Q: What is the target?

A: It is a DUF1653 domain-containing protein from Microbacterium, possibly just one domain of it. The site spans several strands and their neighboring loops.

Q: Here is the target sequence: MSDPRFELRKATDSEWLVLDHKYTADDSRQTVACVYQVDAVEVDVVWMRDLPLANCYMSADDVLADVRRFYATPDRTTSPIAIPHRPPFATA

The starting binder is this nanobody: QVQLVESGGGLVQAGGSLRLSCAASGFTSIRLVLAWFRRAPGKEREFVAYILPALGLIEYTDSVKGRFTISRDHAKNTVSLQMNSLRPEDTAVYYCAKLRNVRSLSANYWGQGTRVTVSA

How should I read the comparisons?

A: All structures and binding effects here are computed, not measured. Each variant is made from the best design so far, the incumbent, and compared with it. Numbering is sequential along each chain rather than by an antibody scheme.

Q: The first variant combines R31F and N108D. Binder Arg31 in CDR1 packs against and forms a salt bridge with target Glu15, and its backbone hydrogen-bonds to target Tyr36. Binder Asn108 in CDR3 grazes target Asp44. Would the pair make binding worse or better?

A: Far worse, by prediction, with no reliable binding pose. Losing the salt bridge is a plausible cause, but the new aspartate could also repel target Asp44.

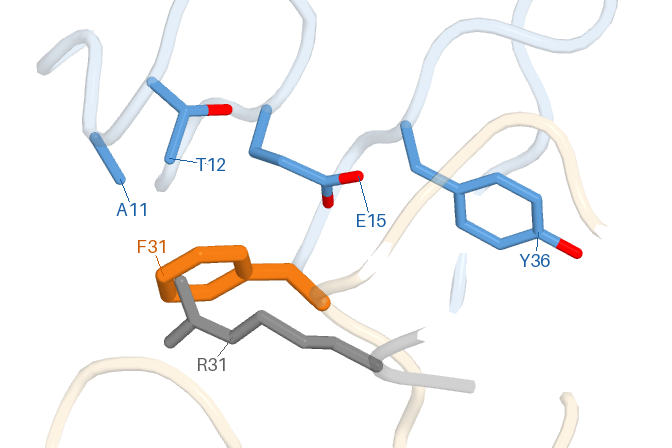
R31F is shown near target Glu15 and Tyr36, with the old side chain gray, the new one orange and target residues blue. Throughout, dashed lines are the polar contacts of just the one model drawn; the text follows the consensus of the predictions, so the two can differ.

Q: Binder Arg100 in CDR3 pairs backbones with target Trp47 and meets target Asn55 through packing and a backbone hydrogen bond. Is R100H a gain, a loss or neutral?

A: A predicted gain, making this the incumbent. Histidine keeps the backbone pairing and the packing, and hydrogen-bonds to Asn55. Its compact polar ring may suit that spot better.

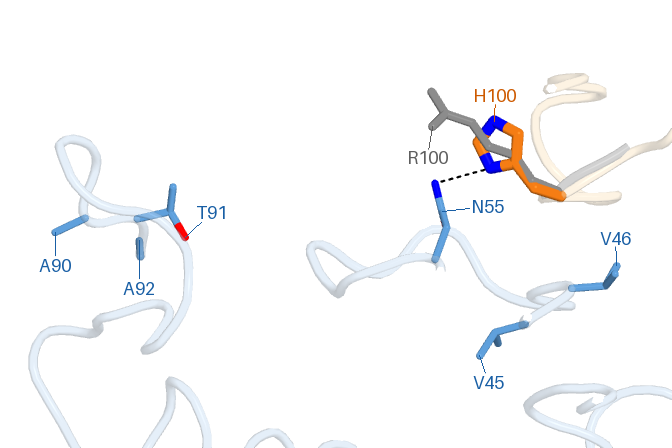
R100H is shown with target Val45, Val46 and Asn55.

Q: Is binding lost with R31L, which replaces only the binder's salt-bridge partner for target Glu15?

A: Yes, predicted binding declines sharply, and no convincing complex forms. Both hydrophobic replacements tried here remove the positive charge, suggesting that the pairing with Glu15 matters.

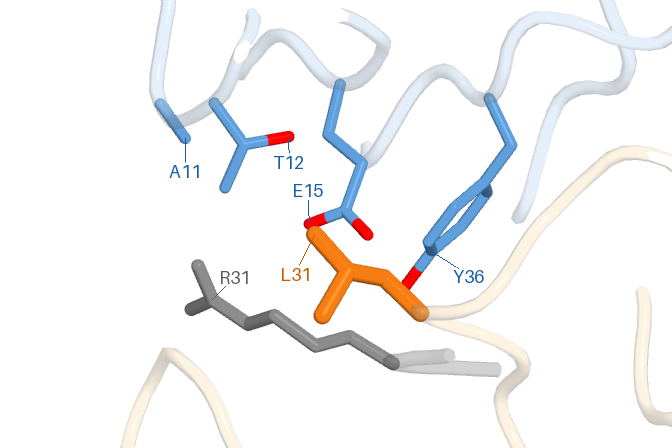
R31L is laid onto the earlier design's pose beside target Glu15 and Tyr36.

Q: Binder Leu52 in CDR2 rests against target Cys34 and Met48. Does L52Q reduce binding?

A: Yes, it reduces modelled binding. Glutamine keeps the Met48 contact but loses Cys34, probably because a polar amide suits this nonpolar patch less well.

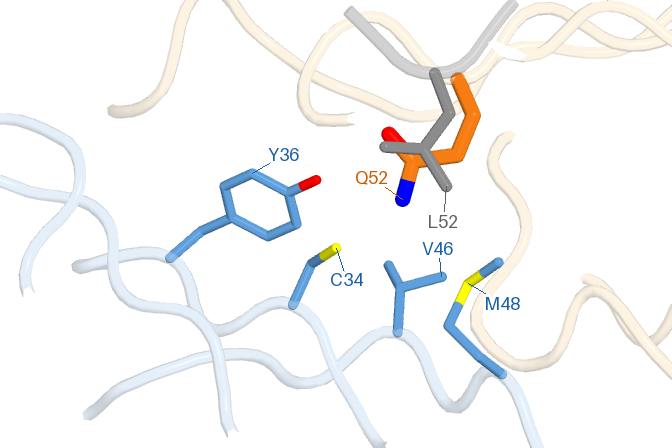
L52Q is shown with target Cys34, Tyr36, Val46 and Met48.

Q: Binder Ser29 in CDR1 hydrogen-bonds to target Glu15 and lies against target Tyr36. How does S29K combined with L52Q compare with the incumbent?

A: It is predicted to bind more weakly. Lys29 only brushes target Ser14, and Gln52 trades its packing for a hydrogen bond to Tyr36. Binder Val33 gains contact with Tyr36, while binder Arg31 stops packing against Glu15. L52Q is unfavorable alone, so the lysine's share is unclear.

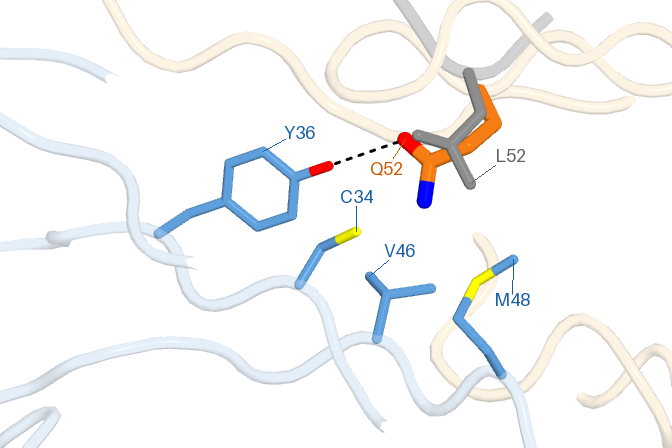
L52Q in the double variant is shown with target Cys34, Tyr36 and Met48.

Q: Binder Ile30 and Leu34 in CDR1 make no lasting target contact. Is I30S with L34M positive, negative or null for affinity?

A: Positive, the predictions say, and both replacements join R100H in the incumbent. Neither new residue steadily touches the target, so the contacts do not explain the gain.

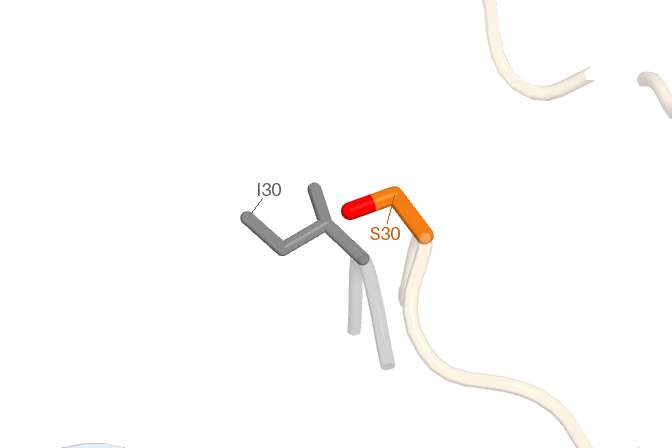
I30S is shown with no target residue close enough to draw.

Q: Binder Ser104 in CDR3 lightly touches target Asp50. Would S104Y make binding worse or better?

A: Far worse in the model. Tyrosine packs against Asp50 and hydrogen-bonds to it, but binder Asn101 loses its hydrogen bond to the backbone of target Arg49, and binder Arg103 loses its packing against Asp50. The large ring may gain its contacts by displacing its neighbors.

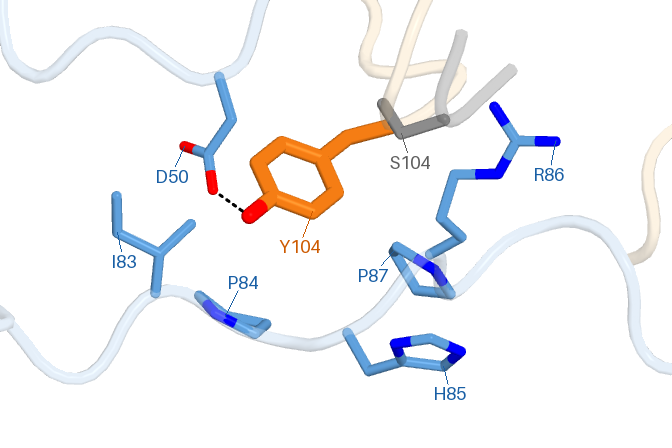
S104Y is shown with target Asp50 and Ile83 through Pro87.

Q: Binder Ala54 in CDR2 skims target Cys34 and Tyr36, while binder Arg103 in CDR3 lies against target Arg49 and Asp50. Is A54Y with R103E a gain, a loss or neutral?

A: A large predicted loss, leaving no dependable pose. Tyrosine might crowd the strand, or glutamate might repel Asp50, but this variant cannot separate the two.

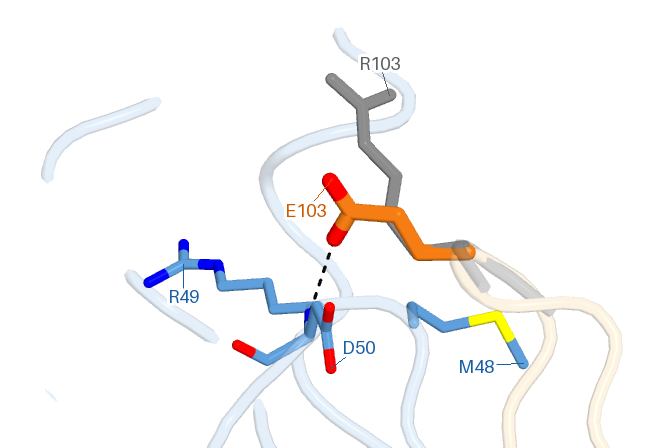
R103E is shown with target Met48, Arg49 and Asp50.

Q: Binder Val102 in CDR3 pairs backbones with target Trp47 and touches target Met48. Is binding lost with V102F?

A: Yes, computed binding declines steeply, and the nanobody's placement becomes uncertain. The ring may be too bulky to let the backbones meet.

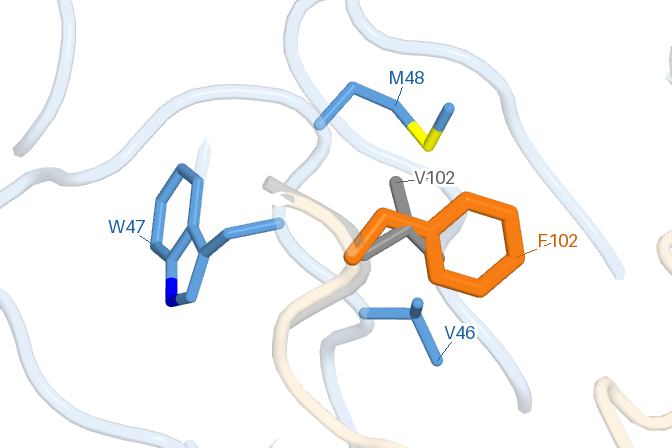
V102F is shown with target Val46, Trp47 and Met48.

Q: Binder Leu55 in CDR2 now nestles among target Leu17, Thr31, Cys34 and Met48. Does L55T reduce binding?

A: Yes, the predicted reduction is large, with no clear pose. Threonine is probably too short and polar to cover this mostly hydrophobic patch.

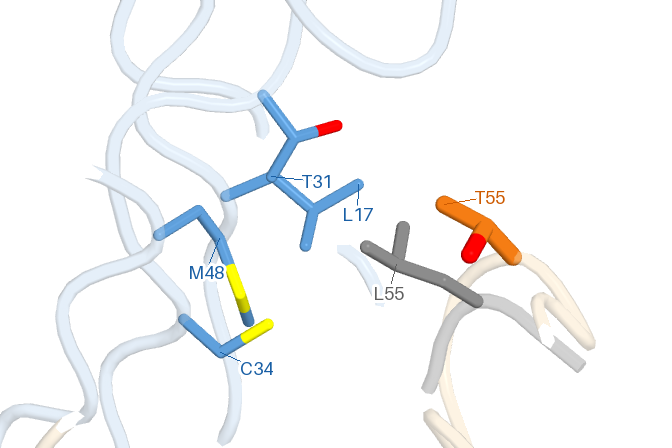
L55T is shown with target Leu17, Thr31, Cys34 and Met48.

Q: Binder Ser29 still hydrogen-bonds to target Glu15. How does S29I compare with the incumbent?

A: It is expected to bind far more weakly, and no trustworthy complex emerges. Isoleucine cannot make that bond, but the lysine variant keeps a pose without it, so branched, nonpolar bulk may also be at fault.

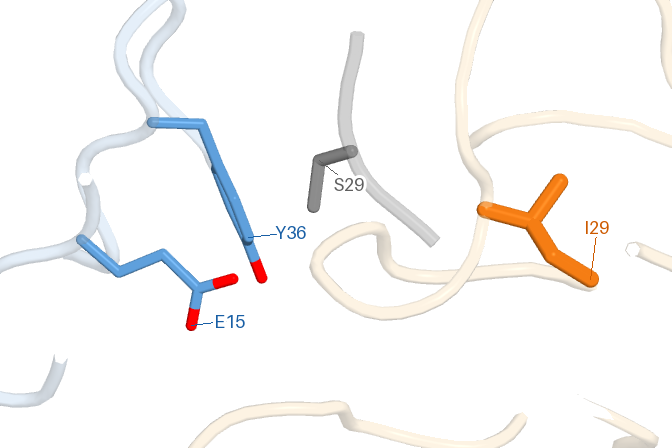
S29I is laid onto the earlier design's pose beside target Glu15 and Tyr36.

Q: Binder His100 and Val102 both pair with the backbone of target Trp47, and touch target Asn55 and Met48, respectively. How does H100R with V102P rate for affinity?

A: Strongly negative, by prediction, with no settled pose. Restoring arginine undoes an earlier gain, and proline lacks the amide hydrogen that backbone pairing can require. Both may contribute.

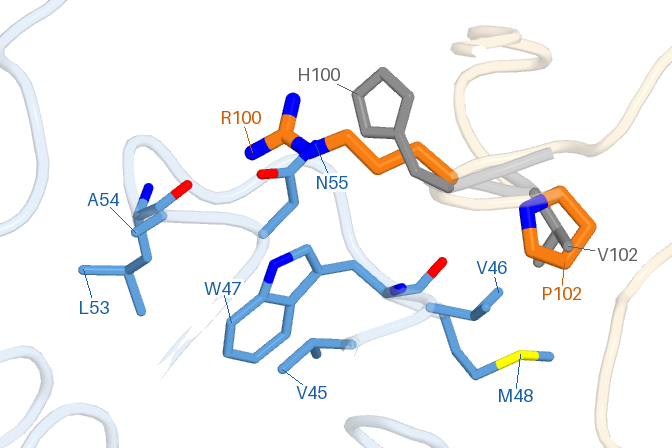
H100R and V102P are laid onto the earlier design's pose near target Trp47, Met48 and Asn55.

Q: Binder Lys98 in CDR3 forms a salt bridge with target Asp44. Would K98R make binding worse or better?

A: Worse, as modelled. Arginine keeps the salt bridge, so the contacts leave the decline unexplained.

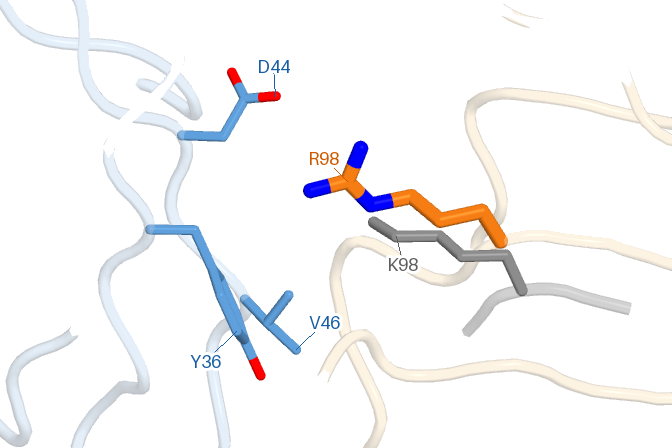
K98R is shown with target Tyr36, Asp44 and Val46.

Q: Returning to binder Leu55, on the patch around target Cys34 and Met48, is L55F a gain, a loss or neutral?

A: A large computed loss, without a reliable pose. Since both threonine and phenylalanine fare badly, the patch seems to need leucine's size and shape as well as its hydrophobicity.

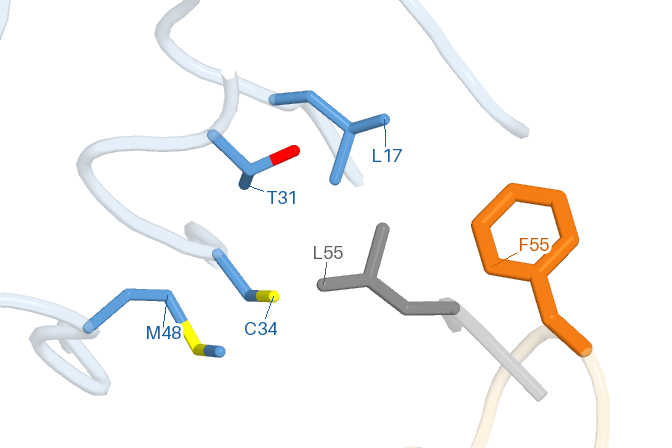
L55F is laid onto the earlier design's pose among target Leu17, Thr31, Cys34 and Met48.

Q: Binder Val33 in CDR1 sits against target Val46. Is binding lost with V33Y?

A: Yes, predicted binding falls greatly, and the complex is poorly defined. Tyrosine likely overfills a space suited to valine.

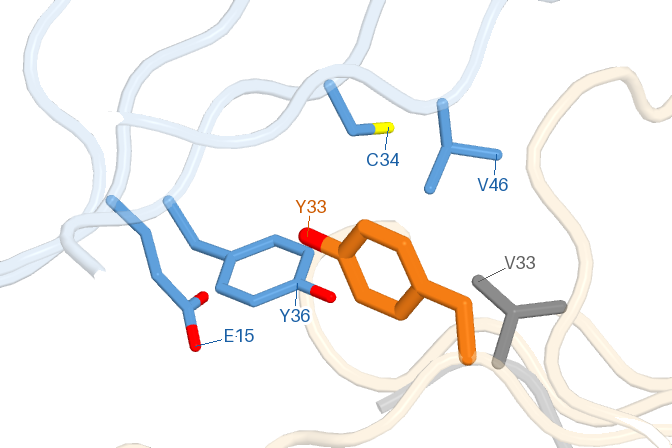
V33Y is shown with target Glu15, Cys34, Tyr36 and Val46.

Q: Binder Arg103 leans on target Arg49 and Asp50. Does R103A reduce binding?

A: No, it increases predicted binding and is carried forward. Alanine keeps both contacts, so the long side chain appears unnecessary, and removing a positive charge beside Arg49 may help.

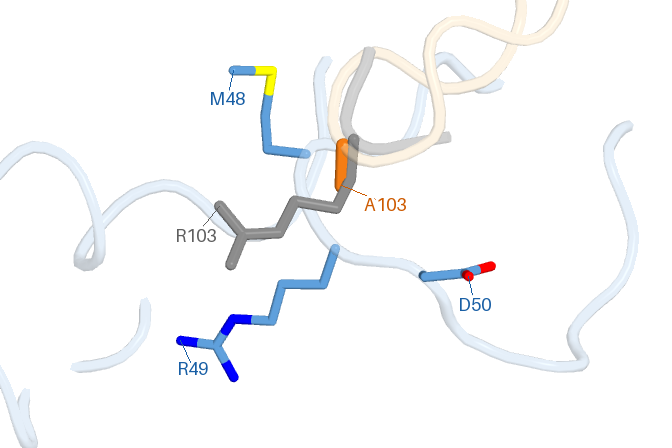
R103A is shown with target Met48, Arg49 and Asp50.

Q: Which design ranks best overall?

A: The one carrying I30S, L34M, R100H and R103A, which is predicted to bind far better than the start. Its sequence is: QVQLVESGGGLVQAGGSLRLSCAASGFTSSRLVMAWFRRAPGKEREFVAYILPALGLIEYTDSVKGRFTISRDHAKNTVSLQMNSLRPEDTAVYYCAKLHNVASLSANYWGQGTRVTVSA

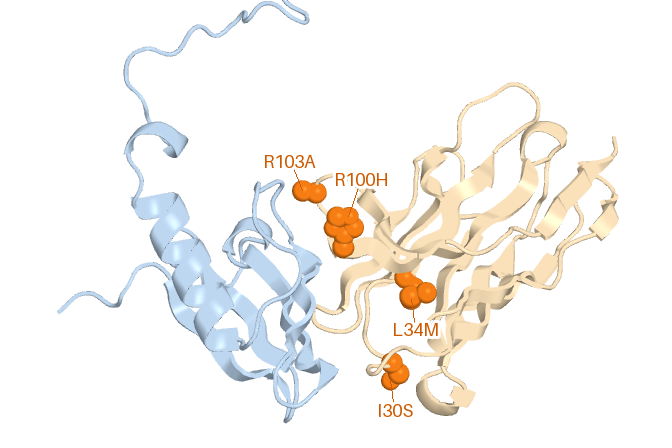
The final complex is shown with the target pale blue, the binder pale orange and side chains that differ from the start as orange spheres.

Q: What does this target want from a binder?

A: The predictions favor a CDR3 that pairs with the backbone of target Trp47, with histidine at binder position 100 beside target Asn55, a compact valine at 102 and a small alanine at 103. Binder Asn101 and Thr28 add hydrogen bonds to the target backbone at Arg49 and Gln37, respectively.

They also favor two salt bridges, binder Arg31 to target Glu15 and binder Lys98 to target Asp44, with lysine preferred over arginine at 98. The nonpolar surface suits aliphatic side chains: binder Val33 against target Val46, and binder Leu52 and Leu55 around target Met48. Binder Ser30 and Met34 are favored as a pair, despite making no steady contact.

On the binder, the predictions argue against hydrophobic replacements at 31, isoleucine at 29, polar replacements at 52 or 55, and aromatic rings at 33, 55, 102 or 104.